# A nanobody against bacterial ribosomal protein bS6

The target was the bacterial small ribosomal subunit protein bS6.

Target sequence: MALRPYETMIVFDTTVDAQSIQQALDRALETIRNHGGSPGALDRWGKRPLAYEIKKRKEGYYVVVEFAGESSTVDELDRILTLSDEVLRFKILRRHDRAPARVAAEA

Starting nanobody, numbered sequentially rather than by an antibody scheme: QVQLQESGGGLVQAGGSLRLSCAASGNISSISSFGWYRQAPGKEREFVAAISRTGNTHYADSVKGRFTISRDNAKNTVYLQMNSLKPEDTAVYYCASRLEEYWGQGTQVTVSS

A model of the two together, with the target as the first chain:
């Protein structure tokens, strides 16, 4: 299968220490590599307000990861992020639609 | 430490429904997400469904549209509603938490034709 460009925005729980966030991010990157993909640019937006409260959180730690992959890459990444307790939410988008630069919550 | 206990398995005819439950106990503050897995005789264990700490879900393609994972945080319980069951759904179903760190003992589901 041909690789396609994707990006994922991951919103981490800021009550989790920085080492745990980094471990969860590394796990996501390894998932991409191990399932037919290739991580690209990584952009740490840092702490940002959420558009609305999630589990009594008013802010999250935002990271955007570009990657190349196939449908199996995206499926497994989605599964792993769903199961990651460090993650408040995430969205995986295919990039050939030229999405806006960032999708960070506006509050 | 966390204990997970599945229940709700049994024998059902094809086309029927079952609801599985997974009750969590122990130090439950460390568990926020859950997954359901299944293993048929002679096959590898396979992923079925996941629910995140915030309620987002993910399903294996083989069960999409037929199975629904849900949670009741007040009871620390996760459910798997299985509709339109097929003989190929026959397996021992396991609940797991925290990226497969904690596992239940399993509950048998048998779907007869």
């Amino acid at each position: 299968m041909a690789l396609r460009p994707y990006e994922t925005m991951i919103v981490f729980d800021t009550t989790v220490d920085a080492q745990s966030i980094q471990q969860a991010l590394d796990r996501a990157l390894e998932t991409i590599r191990n399932h037919g993909g290739s991580p690209g640019a990584l952009d740490r937006w840092g702490k940002r307000p959420l558009a609305y409260e999630i589990k009594k959180r008013k802010e999250g730690y935002y990271v955007v990861v570009e990657f190349a992959g196939e449908s199996s890459t995206v499926d497994e990444l989605d599964r792993i992020l769903t199961l990651s307790d460090e993650v408040l939410r995430f969205k995986i988008l295919r990039r050939h639609d030229r999405a806006p630069a960032r999708v960070a919550a506006e509050a | 430490q966390v204990q997970l206990q599945e229940s709700g398995g049994g024998l059902v005819q094809a086309g029927g429904s079952l609801r599985l439950s997974c009750a969590a106990s122990g130090n439950i503050s460390s568990i926020s997400s859950f997954g359901w897995y299944r293993q048929a005789p002679g096959k590898e264990r396979e992923f079925v469904a996941a629910i995140s700490r915030t309620g987002n879900t993910h399903y294996a393609d083989s069960v999409k549209g037929r199975f629904t994972i849900s949670r009741d945080n007040a009871k620390n319980t996760v459910y798997l509603q299985m509709n339109s069951l097929k003989p190929e759904d026959t397996a021992v179903y396991y609940c797991a938490s925290r990226l497969e760190e904690y596992w239940g003992q399993g509950t048998q589901v048998t779907v007869s034709s």

Nothing here was measured: all structures and all effects on binding are computational predictions.

## CDR contacts with target residues T82 to L88

The first variant combined T54L in CDR2 with R98S in CDR3. Binder T54 lay against target I54 and L88 and hydrogen-bonded to the L88 backbone, while R98 formed a salt bridge with target D85. The modelled interaction became much weaker, and the starting design remained the parent. No reliable pose emerged, and either mutation could have been responsible.

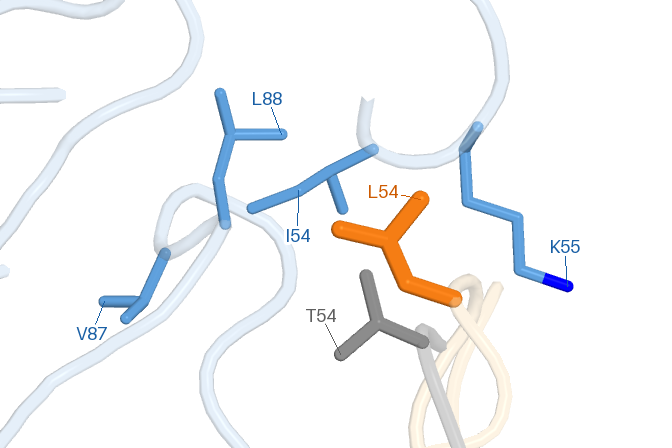
T54L near target I54, K55, V87 and L88, with the old side chain gray, the new one orange and target residues blue. Dashes in these pictures mark polar contacts in a single prediction; the text goes by what most predictions agree on, which may be fewer bonds.

R98S was then made alone, replacing the partner of target D85. It too was predicted to destabilize the complex severely, leaving the nanobody's placement uncertain. Serine was thus sufficient for the damage, probably because this acidic part of the target favors a long, positive side chain nearby.

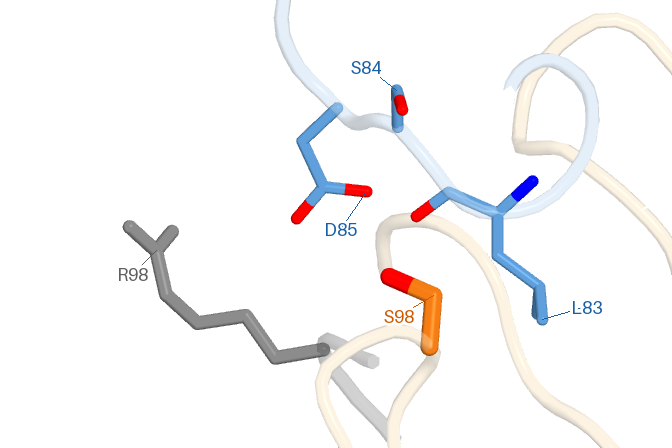
R98S laid onto the parent's pose, beside target L83, S84 and D85.

Next, T54L was paired with I31R in CDR1, where isoleucine only grazed target D85. Predicted binding hardly changed, and neither mutation was kept. R31 stayed just as peripheral, while L54 retained contact with target L88 but lost the hydrogen bond and the contact with target I54. Those two interactions appeared dispensable.

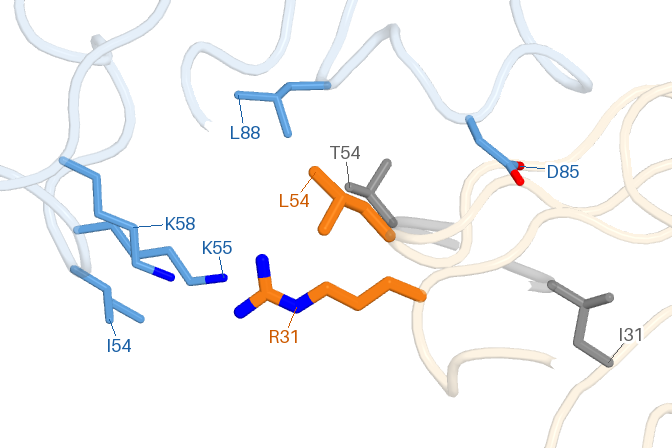
T54L and I31R with target I54, K55, K58, D85 and L88.

S52G removed a CDR2 side chain that rested on target T82. It was expected neither to help nor to hurt, and the parent stood. Glycine scarcely reached T82, and binder T54 lost its hydrogen bond to target L88, suggesting that the serine contributed little overall.

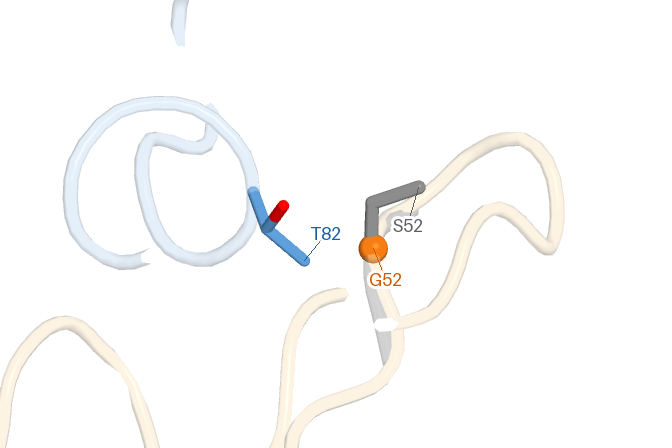
S52G beside target T82.

S52Q put a longer polar side chain at the same contact with target T82. This greatly weakened the modelled interaction. With no dependable pose to inspect, the likeliest explanation was that glutamine needed more room than the site offered.

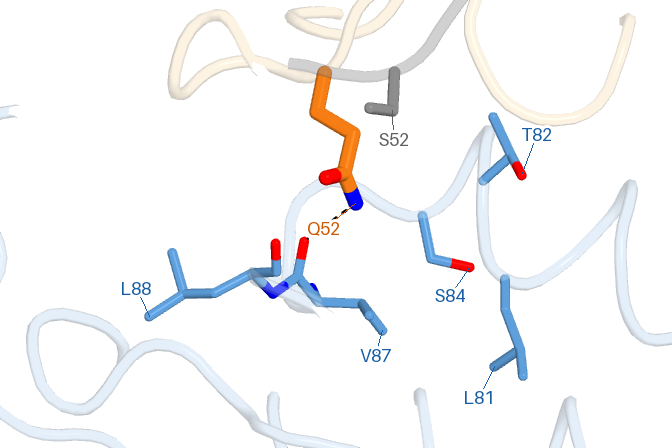
S52Q among target L81, T82, S84, V87 and L88.

In CDR1, F34M replaced a residue in marginal contact with target L83. The predicted stability of the complex stayed about the same, so F34 was retained. Methionine was similarly remote, and a new salt bridge between binder R98 and target E86 brought no evident benefit.

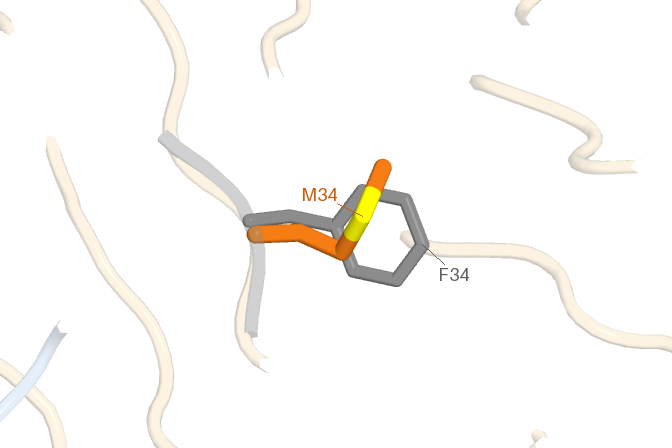
F34M, with no target residue close enough to be drawn.

S52G, beside target T82, returned together with S33T. In CDR1, S33 sat against target L83, hydrogen-bonded to its backbone, and bonded to target D85 through both side chain and backbone. The modelled interaction got stronger, and the double mutant became the parent. T33 kept these contacts and added packing against D85. G52 again barely reached T82, binder T54 lost its contact with target I54 and its bond to L88, and binder Y37 lost its bond to target R79. Since S52G alone had been neutral, threonine's extra methyl was a plausible source of the gain, although the two mutations may have worked together.

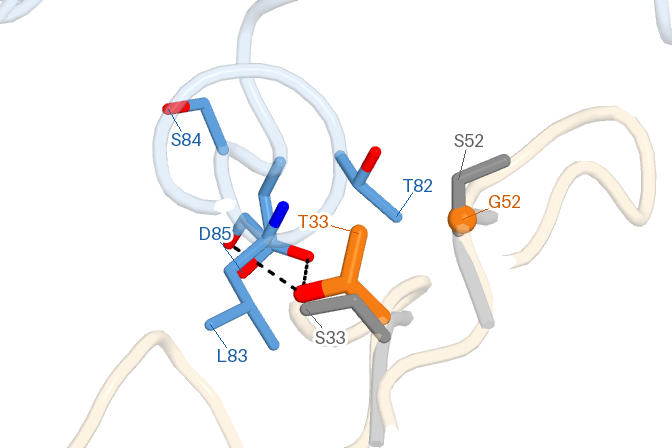
S33T and S52G with target T82, L83, S84 and D85.

R98K changed the positive residue in CDR3, which in this parent only brushed target D85. Lysine was predicted to stabilize the complex and was carried forward. It made equally little contact, but binder Y37 regained its bond to target R79, and binder D61 no longer sat close to the like-charged target D75. The benefit may have been indirect, as lysine's own contacts did not explain it.

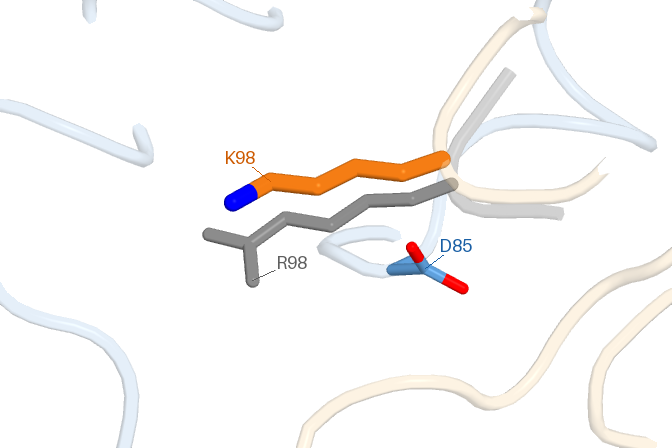
R98K near target D85.

## The face of the target helix, D75 to L83

H58R altered a CDR2 residue that hydrogen-bonded to target D75 and D78 and nestled against both, as well as R79 and T82. The mutation was expected to hurt badly, and no trustworthy pose was found. Although two aspartates might attract arginine, it probably could not reproduce the compact ring's fit, and target R79 may have repelled it.

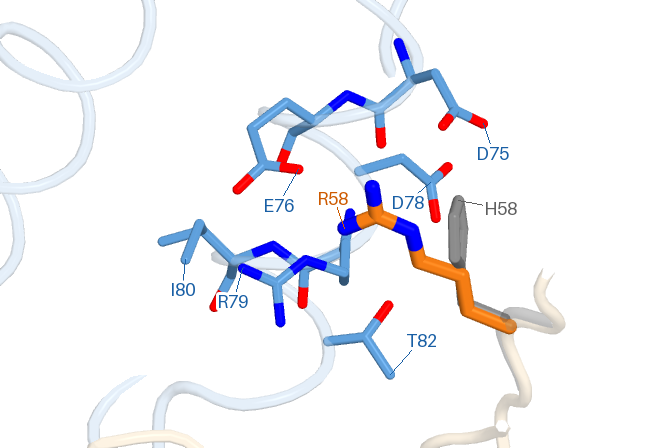
H58R laid onto the parent's pose, with target D75, D78, R79 and T82 among the residues drawn.

The following variant carried S32A and L99S. The backbone of S32 in CDR1 bonded to target D85, and L99 in CDR3 leaned on target R27 and L83. The modelled interaction weakened, and both were dropped. A32 and S99 only skimmed D85 and L83, respectively; binder Y37 lost its bond to target R79, while the backbone of binder R53 gained one to target K55. Losing leucine's hydrophobic packing was a plausible cause, though neither mutation was tested alone.

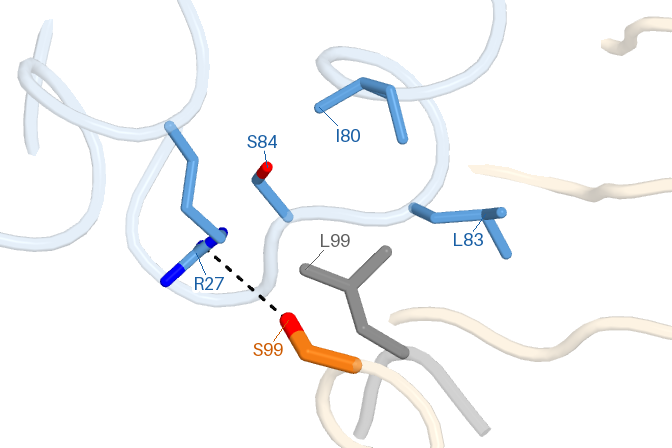
L99S with target R27, I80, L83 and S84.

G35A added a methyl group in CDR1, where glycine had minimal contact with target L83. It was predicted to destabilize the complex and was not kept. Alanine did pack against L83, and binder S32 gained a bond to target D85, but binder R53 lost contact with target L88 and binder D61 again approached target D75. The methyl may have nudged the nanobody into a less favorable position.

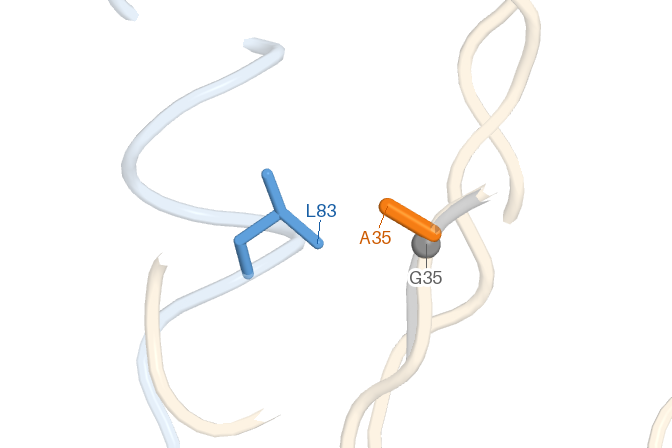
G35A beside target L83.

G52L and N56R enlarged two CDR2 residues that lightly touched target T82, with N56 also grazing target F90. The result was a far weaker modelled interaction, without a credible pose. Crowding against the helix seemed likely, but this variant could not assign it to either position.

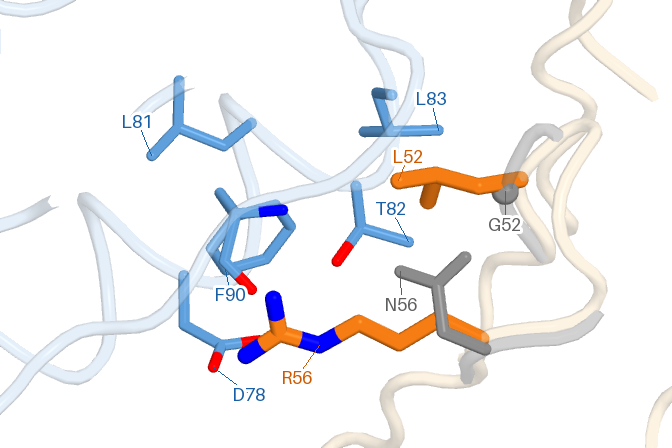
G52L and N56R laid onto the parent's pose, near target D78, L81, T82, L83 and F90.

H58E substituted an acid for the histidine bonded to target D75 and D78. A large destabilization was predicted, and the nanobody could not be placed with confidence. Glutamate would presumably be repelled by both aspartates while also giving up the ring's packing.

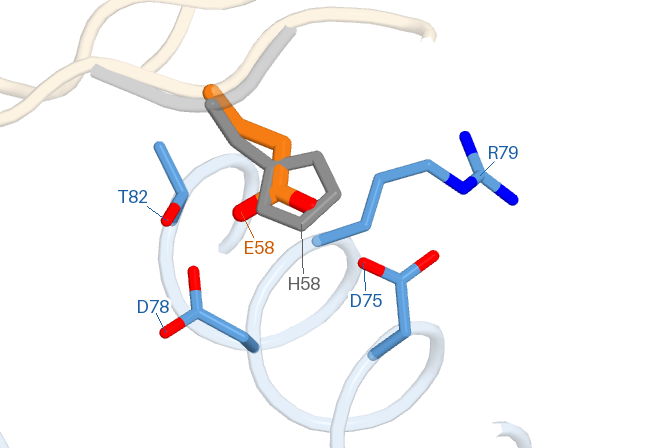
H58E laid onto the parent's pose, facing target D75, D78, R79 and T82.

G52L was then tested alone, at the glycine's slight contact with target T82. Leucine was expected to hurt severely even without N56R, and again gave no reliable pose. Together with S52Q, this pointed to a size limit: glycine and serine fitted, whereas larger residues, polar or hydrophobic, apparently did not.

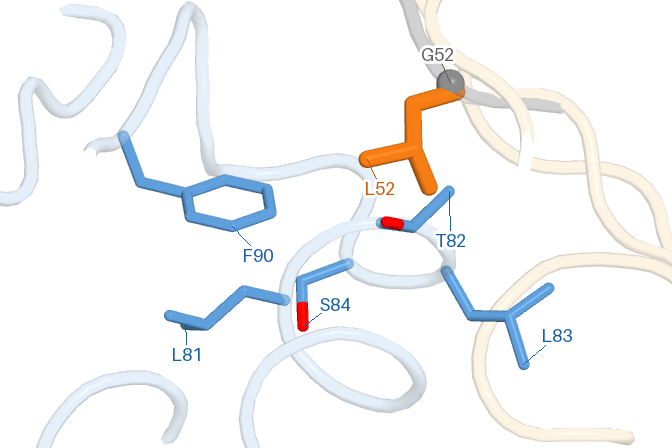
G52L laid onto the parent's pose, among target L81, T82, L83, S84 and F90.

H58Y offered a different aromatic ring to the histidine's site on target D75, D78, R79 and T82. The modelled interaction got much weaker, with no well-defined pose, and the parent kept H58. The failure of positive, negative and aromatic replacements suggested that the site depended on histidine's particular size and hydrogen-bonding geometry.

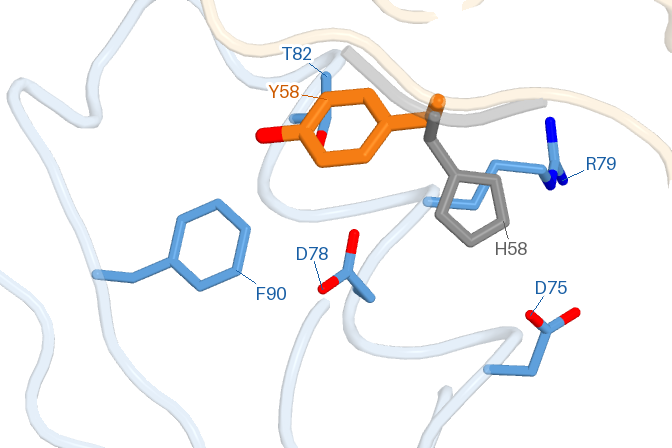
H58Y laid onto the parent's pose, with target D75, D78, R79, T82 and F90.

## The CDR1 and CDR3 edges

I31R was revisited alone, on the parent carrying T33, G52 and K98, where isoleucine still only grazed target D85. This time it was predicted to stabilize the complex, and the variant became the parent. R31 formed a salt bridge with target D13, which probably accounted for the gain. Binder R53 shifted its packing from target L88 to D85, while binder S32 and Y37 lost their bonds to target D85 and R79. Arginine had not made this bridge in the earlier pairing with T54L, so its value seemed to depend on the surrounding sequence.

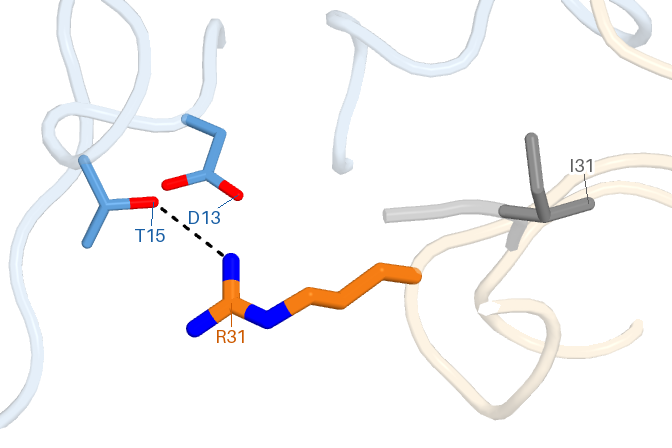
I31R near target D13 and T15, with the old binder laid onto the new pose.

K98R and E100Q changed two CDR3 residues in glancing contact with target D85 and R79, respectively. The modelled interaction was essentially unchanged, and neither was adopted. Both new side chains remained peripheral. The contacts did not explain why reversing the earlier R98K cost nothing here, and compensation by E100Q could not be excluded.

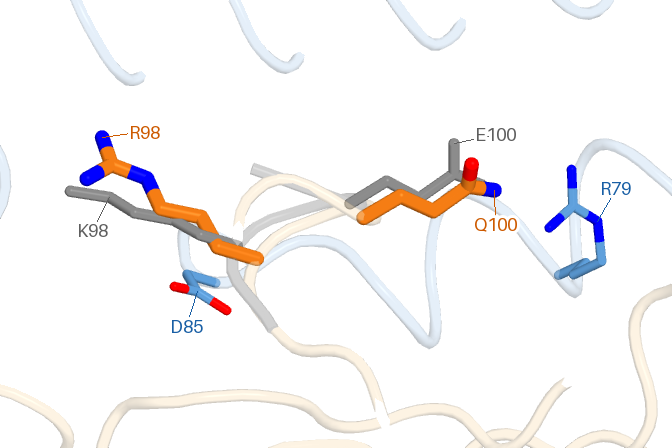
K98R and E100Q with target R79 and D85.

## The whole interface

The best design carried I31R, S33T, S52G and R98K. Its interface was confidently modelled, and its predicted interaction was far stronger than that of the starting nanobody.

Final sequence: QVQLQESGGGLVQAGGSLRLSCAASGNISSRSTFGWYRQAPGKEREFVAAIGRTGNTHYADSVKGRFTISRDNAKNTVYLQMNSLKPEDTAVYYCASKLEEYWGQGTQVTVSS

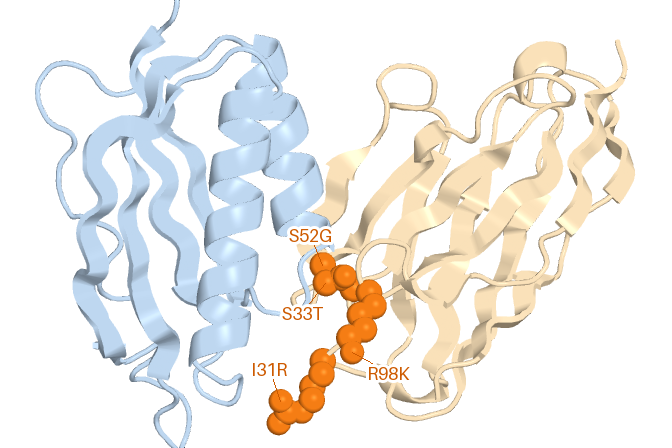
The final complex, with the target pale blue, the binder pale orange and side chains that differ from the start as orange spheres.

The predictions favored a binder that fitted closely against the target's D75 to L83 helix and offered positive charge to the acidic loops nearby. On the helix, that meant histidine at binder position 58, bonded to target D75 and D78, with hydrophobic support from F47 on target R79, A50 on target T82 and L83, and L99 on target R27 and L83. A small hydroxyl-bearing residue at binder position 33, threonine in the best design, linked the target's L83 backbone and D85. Binder R31 and R53 both paired with target D13, and R53 also bonded to the D85 backbone. Position 98 was best kept long and positive, even where it made little direct contact.

The predictions disfavored replacing binder H58, putting a bulky residue at 52, or shortening 98 to serine. Less severely, they also disfavored alanine at 35 and the combination of S32A with L99S. At binder positions 35 and 52, leaving room for the target appeared to be worth more than adding side-chain contact.